Shaping a nanobody against a Lachnospiraceae stress protein

The surface this nanobody covers on its target, a stress protein from Lachnospiraceae, is a largely helical patch with adjoining loops, where nonpolar side chains lie among charged ones.

Target sequence: MLKHIVMWNIKKEVKDVEKVKREAKEAIEGLYGKVPAIQKITFVTETLPSSNMDVAVIAEVKDEEALKAYATHPLHVEAGEKFIRPFMENRSCIDFFY

Starting nanobody: QVQLQESGGGLVQAGGSLRLSCAVSGSISSINIMDWYRQAPGKQRELVASLILGGLTYYADSVKGRFTITRDNAKNTVYLQMNSLKPEDTAVYYCHAIKFLDEDYEDYEKYWGQGTQVTVSS

The predicted pose of the binder on its target:
């Protein structure tokens, strides 16, 4: 199994941070069952004070081929364009087998 | 530059069939995803079908089993075969393409056709 973790900060100019978090969570977690490559997906919006990142996606896929299918799926691209890219910055990513 | 031109739309009776074509000018081999979207009057544009790199397909639930997306590399053309058409399928259908520019799929270009009208009468 492969774990794909991406973290962001929310852009400082965002006015309604709670709306952005809620809508991103709904859109990203909603890919489950629609994007076949997704084994599990969680969008983290509630963090502890020790965190320096605001939000994260934690996705589990079978392998690197499944990761490519996930990343390039048109529903995933659309969700990123509508709910992530306009509001998020400082993207950091880690992919690993477990 | 990639340009997309749809054709094959028209008026058809419910239960009928149409095949939409999307001619690609430029290199179709550099395109990673080819899609069909549709927009009905008063509704948001929705994804109908995708042909993803590696031969995987996606279909919206509303068209699954009735629509088929295919690609002919020799003709630089993508097709949408639409069978068992319903009045609810009435929309402008758009060809769409995505070219990924990097290996982590974070950078890409999108291309849209002008659309072709499909009208399904009862």
């Amino acid at each position: 199994m492969l774990k794909h973790i991406v973290m962001w900060n929310i852009k400082k100019e965002v006015k309604d941070v709670e709306k952005v978090k809620r809508e991103a969570k709904e859109a990203i977690e909603g890919l489950y069952g629609k994007v076949p490559a997704i084994q599990k997906i969680t969008f983290v919006t509630e963090t502890l004070p020790s965190s320096n990142m605001d939000v994260a996606v934690i996705a589990e896929v079978k392998d690197e081929e499944a990761l490519k299918a996930y990343a390039t799926h048109p529903l995933h691209v659309e969700a990123g364009e509508k709910f992530i890219r306009p509001f998020m910055e400082n993207r950091s990513c880690i992919d690993f087998f477990y | 530059q990639v340009q997309l031109q749809e054709s094959g739309g028209g008026l058809v009776q419910a239960g009928g069939s149409l095949r939409l074509s999307c001619a690609v000018s430029g290199s179709i081999s550099s395109i990673n995803i080819m899609d069909w979207y549709r927009q009905a009057p008063g509704k948001q544009r929705e994804l109908v079908a995708s042909l993803i790199l590696g031969g995987l397909t996606y279909y919206a639930d509303s068209v699954k089993g009735r629509f088929t997306i295919t690609r002919d590399n020799a003709k630089n053309t993508v097709y949408l075969q639409m069978n068992s058409l319903k009045p609810e399928d009435t929309a402008v259908y758009y060809c769409h393409a995505i070219k990924f520019l990097d290996e982590d799929y974070e950078d890409y270009e999108k291309y849209w056709g002008q659309g072709t009208q499909v009208t399904v009468s009862s």

All structures and binding effects here are computed, not measured, and may be mistaken. Residues are numbered sequentially along each chain, not by an antibody scheme. Every mutation is in the nanobody, and each design is compared with the parent sequence, the best one so far.

1. What does L56T do in CDR2? It is predicted to be neutral, and the parent sequence stays. L56 only grazes the target's A69, and threonine makes no lasting contact, so there is probably little to lose here.

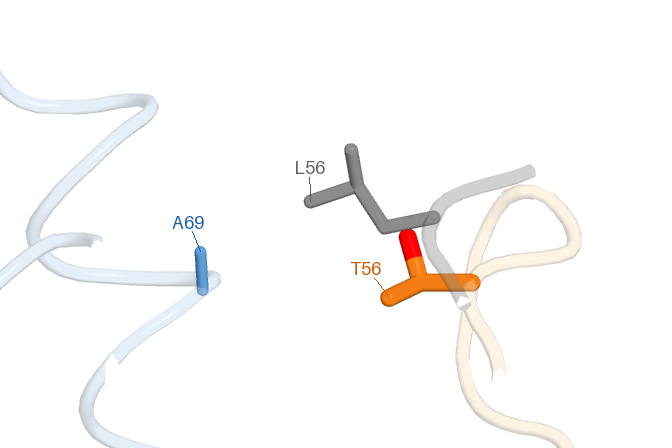
L56T near the target's A69, with the old side chain gray, the new one orange and target residues blue. In every panel, a dashed line is a polar contact in that particular model; the text goes by what most predictions agree on, which may be fewer bonds.

2. How does Y58R in CDR2 fare with E106K and Y108R in CDR3? The set is predicted to be harmful, and the design cannot be placed reliably. In the parent sequence, Y58 lies against the target's H73 and L75, E106 forms salt bridges with R85 and R91, and Y108 touches V77 and hydrogen-bonds to E81. Lysine facing two arginines could be repelled, but losing either ring may also matter.

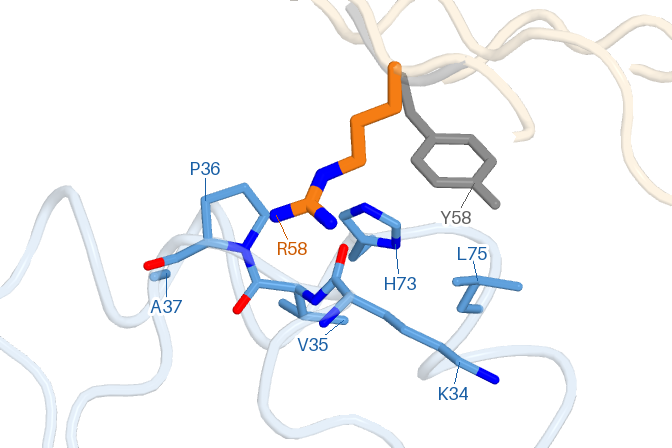
Y58R laid onto the parent's pose, with target residues K34, P36, H73 and L75.

3. What happens with I33Y in CDR1 and Y108K in CDR3? Together they are predicted to be deleterious, leaving the binding mode uncertain. Tyrosine may crowd the place where I33 meets the target's T72. Lysine could pair with the target's E81, but lacks the flat face Y108 offers V77.

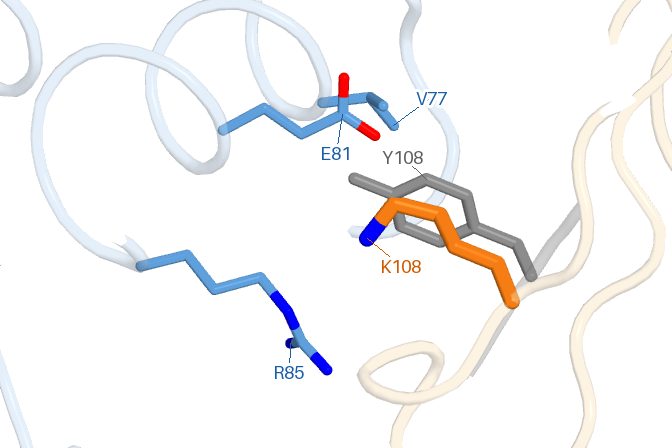
Y108K with target residues V77, E81 and R85.

4. What about Y105M with Y108R, both in CDR3? This pair is predicted to be damaging, and no dependable pose emerges. Y105 normally covers the target's K68, A71 and T72, while Y108 covers V77 and E81. Flexible chains may fit these helical surfaces less well than rigid rings.

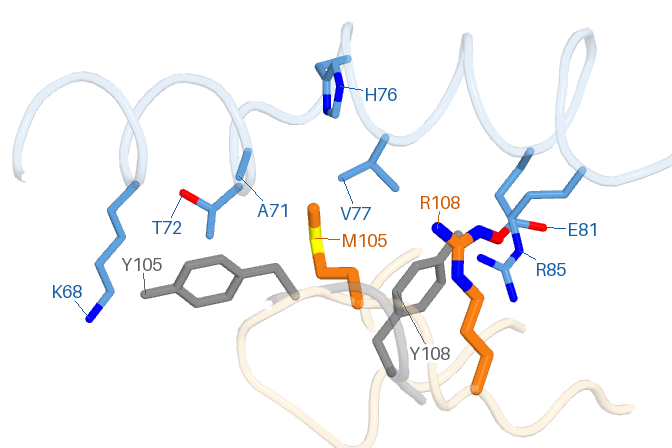
Y105M and Y108R with target residues K68, A71, T72, V77, E81 and R85.

5. What is the effect of F100G alone in CDR3? It is predicted to be harmful, with no convincing placement on the target. F100 rests against the target's T72 and V77. Glycine removes the whole side chain, which probably leaves a nonpolar gap and may loosen the loop.

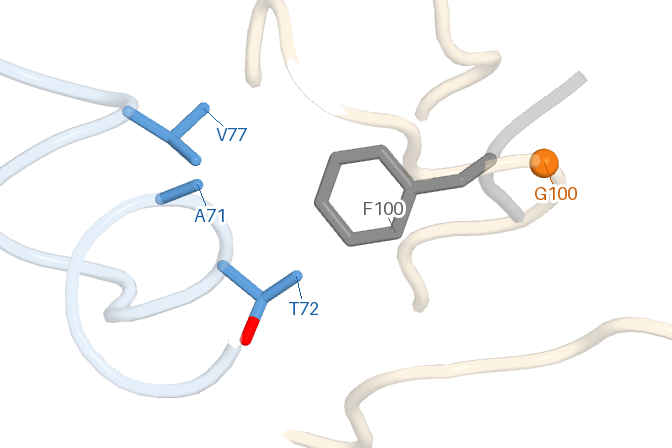
F100G laid onto the parent's pose, with target residues A71, T72 and V77.

6. How do L53I and Y58N in CDR2 combine with Y108H in CDR3? They are predicted to be deleterious, and the pose is unresolved. L53 only brushes the target's K68. The likelier costs are smaller, more polar replacements for Y58, against the target's H73 and L75, and Y108, against V77 and E81.

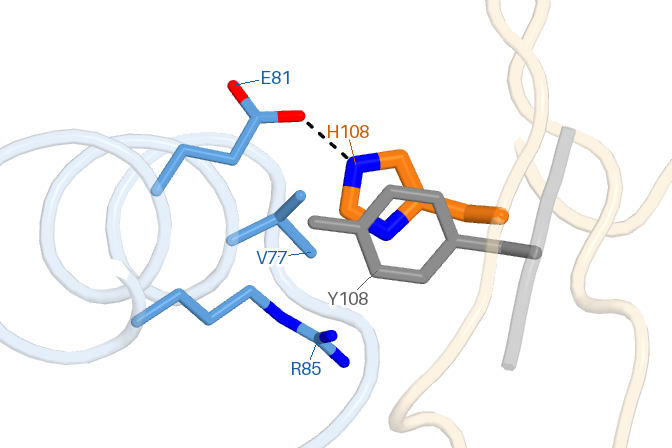
Y108H with target residues V77, E81 and R85.

7. What follows from S50K in CDR2 and Y105L in CDR3? The combination is predicted to be damaging, and its docking is unreliable. Little S50 sits against the target's P74, where lysine may not fit. Leucine also removes the ring spanning the target's K68, A71 and T72. Either could be responsible.

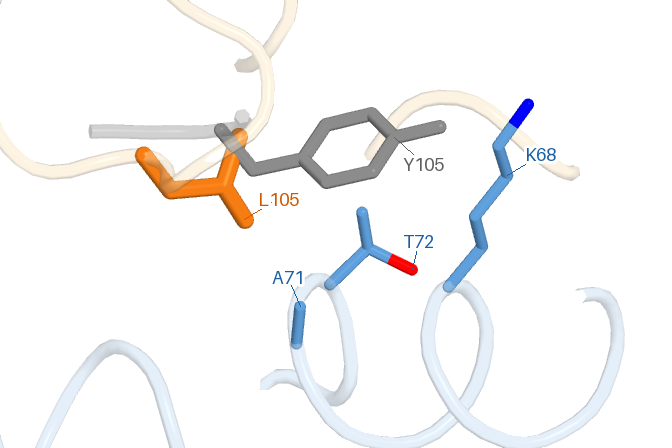
Y105L with target residues K68, A71 and T72.

8. What does I33V do in CDR1? It is predicted to be beneficial, and this design becomes the parent sequence. Isoleucine touches the target's T72, whereas valine reaches both T72 and P74. Trimming one carbon may let the surfaces settle closer together.

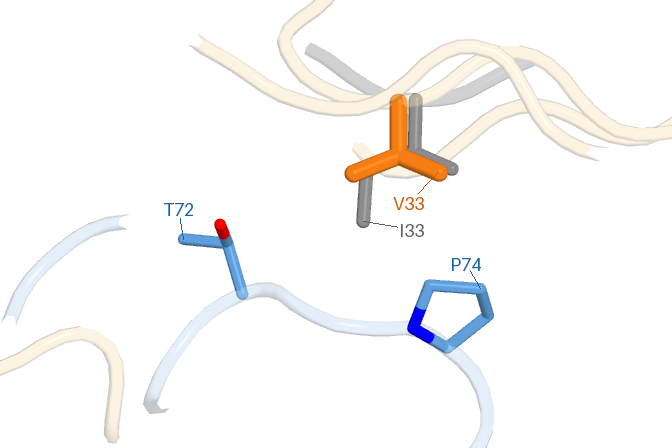
I33V with target residues T72 and P74.

9. How does L53N in CDR2 fare alongside F100N and Y105Q in CDR3? The trio is predicted to be severely harmful, with no trustworthy pose. In the parent sequence all three residues touch the target's T72, with F100 also reaching V77, and Y105 reaching K68 and A71. Polar amides probably cannot replace so much nonpolar surface.

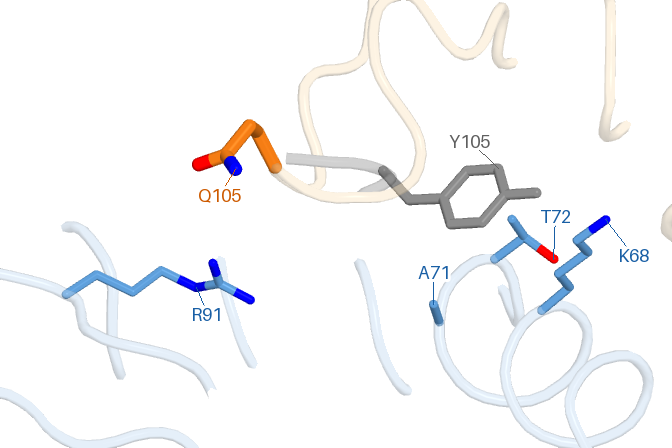
Y105Q laid onto the parent's pose, with target residues K68, A71, T72 and R91.

10. What happens with F100V alone in CDR3? It is predicted to be highly deleterious, and the complex is left undefined. Valine is hydrophobic but probably too short to bridge the target's T72 and V77. Taken with F100G, this suggests that the ring's size and shape matter.

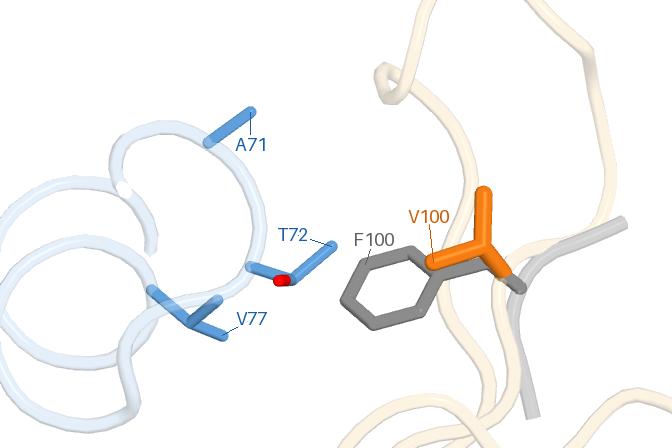
F100V with target residues A71, T72 and V77.

11. What comes of V33N in CDR1 with K110H in CDR3? The pair is predicted to be tolerated, without displacing the parent sequence. Asparagine trades valine's contacts with the target's T72 and P74 for a hydrogen bond to the T72 backbone. Histidine turns a salt bridge with the target's E81 into a hydrogen bond, and the nanobody's L53 settles against K68. Gains and losses may cancel.

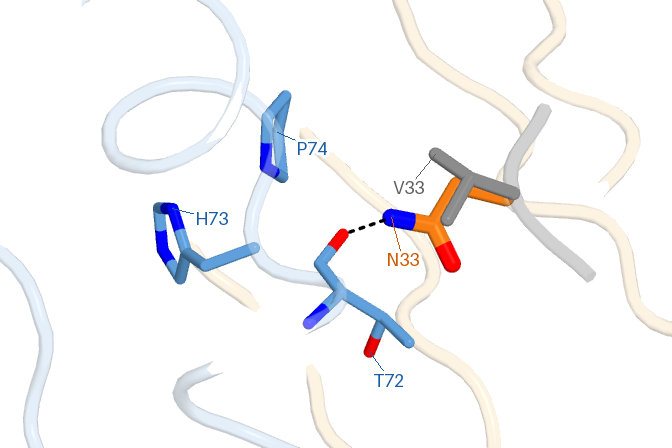
V33N with target residues T72, H73 and P74.

12. What about I52T in CDR2 with F100N and Y105F in CDR3? These are predicted to be very damaging, and no pose is well supported. I52 touches the target's H73 and P74 in the parent sequence. Y105F keeps a ring for the target's K68, A71 and T72, so removing F100 from T72 and V77 is the leading suspect, given the single mutations there.

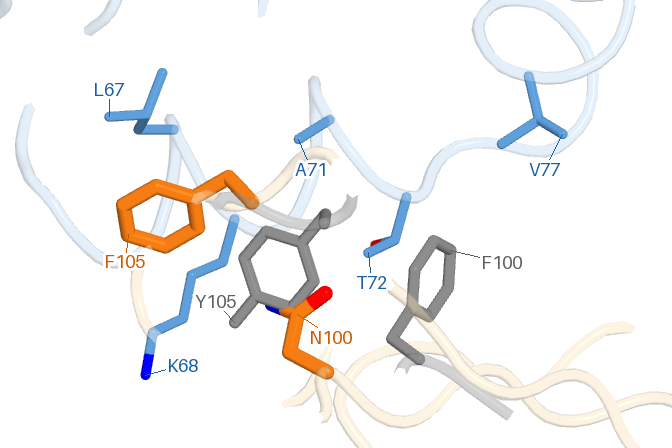
Y105F and F100N with target residues L67, K68, A71, T72 and V77.

13. How do N32D in CDR1 and Y58W in CDR2 fare? They are predicted to be advantageous, and both enter the parent sequence. Position 32 has no steady contact before or after. Tryptophan keeps tyrosine's contacts with the target's H73 and L75, reaches P36, and adds hydrogen bonds to H73 and the K34 backbone. The larger ring is the plausible explanation, though it is not tested alone.

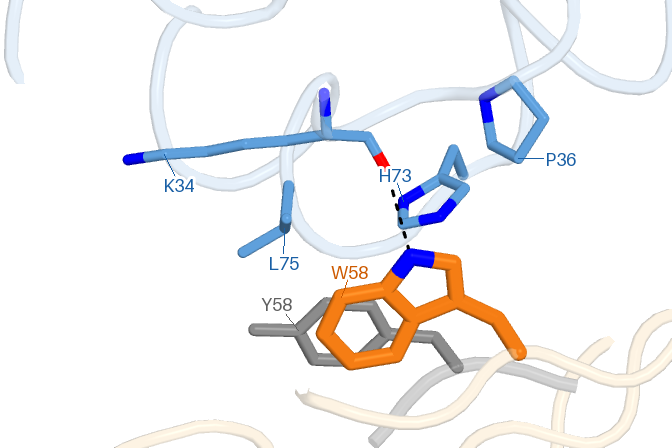
Y58W with target residues K34, P36, H73 and L75.

14. What results from I52T and L53N in CDR2 with E106L in CDR3? The set is predicted to be helpful, and all three are carried forward. Position 52 loses contact with the target's H73, and position 53 its faint touch on K68. Leucine gives up salt bridges to the target's R85 and R91, but keeps the backbone hydrogen bond to R85 and still lies against R91, perhaps along its carbon stem. These contacts do not explain the gain.

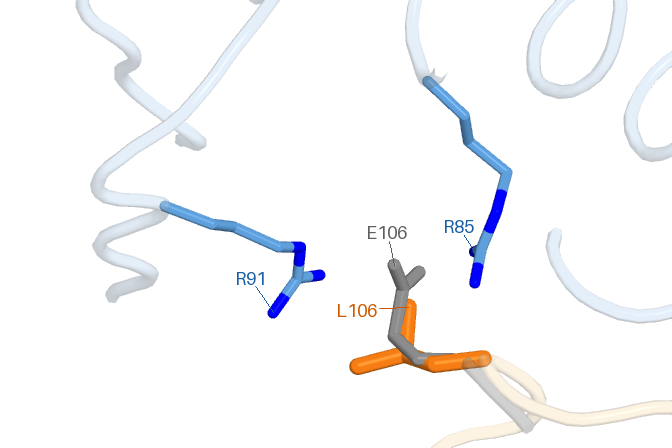
E106L with target residues R85 and R91.

15. What do V33S and D35V in CDR1 do with I98Y in CDR3? They are predicted to be strongly deleterious. All three original residues meet the target's P74. Serine lets go and merely skims T72, valine stays on P74, and tyrosine extends to V77 as well, while the nanobody's K110 loses its close fit with the target's E81. Reshaping the cradle around the proline may disturb the wider interface.

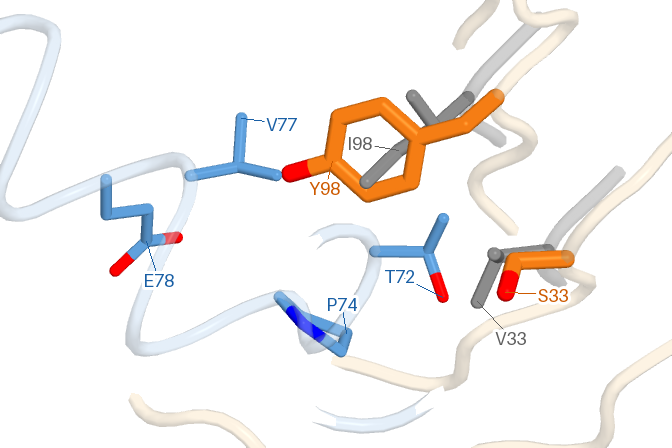
I98Y and V33S with target residues T72, P74, V77 and E78.

16. How does W58Y in CDR2 combine with Y105M and K110L in CDR3? The result is predicted to be very harmful. Tyrosine retains the target's H73 and L75 but loses P36 and tryptophan's hydrogen bonds. Methionine keeps the contacts of Y105, while leucine touches the target's E81 without a salt bridge. The nanobody's V33 and D35 also leave P74, and F100 leaves V77. New contacts from I98 to V77 and Y108 to R85 apparently do not compensate.

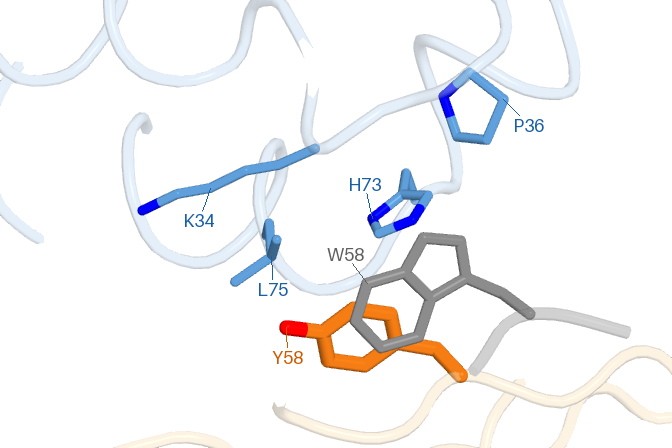
W58Y with target residues K34, P36, H73 and L75.

17. What is the effect of L106T and Y108F in CDR3? The pair is predicted to be highly damaging. Threonine preserves the contacts with the target's R85 and R91. Phenylalanine still covers V77 and E81 but cannot hydrogen-bond to E81. The nanobody's V33 slips off P74 and K110 fits E81 less closely, although L56 gains contact with A69. The missing hydroxyl is a plausible cause, but is not isolated.

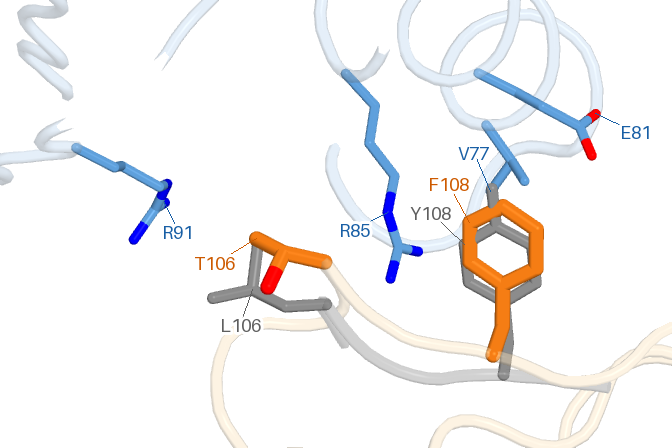
Y108F and L106T with target residues V77, E81, R85 and R91.

Design 14 is the best overall, carrying N32D, I33V, I52T, L53N, Y58W and E106L. It is predicted to be far better than the start, with moderate confidence in its modelled interface.

Final nanobody: QVQLQESGGGLVQAGGSLRLSCAVSGSISSIDVMDWYRQAPGKQRELVASLTNGGLTWYADSVKGRFTITRDNAKNTVYLQMNSLKPEDTAVYYCHAIKFLDEDYLDYEKYWGQGTQVTVSS

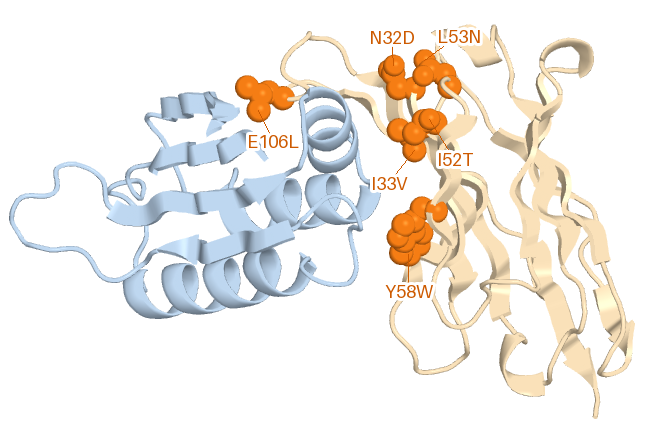
The final complex, with the target pale blue, the nanobody pale orange and side chains that differ from the start as orange spheres.

The predictions favor a nanobody that covers the target's nonpolar patches with rings. F100, against the target's T72 and V77, has the clearest support. They also favor W58 across the target's K34, P36, H73 and L75, Y105 over K68, A71 and T72, and Y108 on V77 with a hydroxyl for E81, although these positions change only alongside others.

Around the target's P74, the favored arrangement is compact valine at position 33 with D35, L47, S50 and I98. The nanobody's Y37 hydrogen-bonds to the target's E78, and K110 pairs with E81, where histidine also appears acceptable. Position 106 holds the target's R85 through its backbone and need not be acidic, while positions 52, 53 and 56 seem to need no large hydrophobic side chain.

The predictions argue against shrinking F100, replacing the interface rings with charged or small polar residues, removing the Y108 hydroxyl, or adding bulk around the target's P74.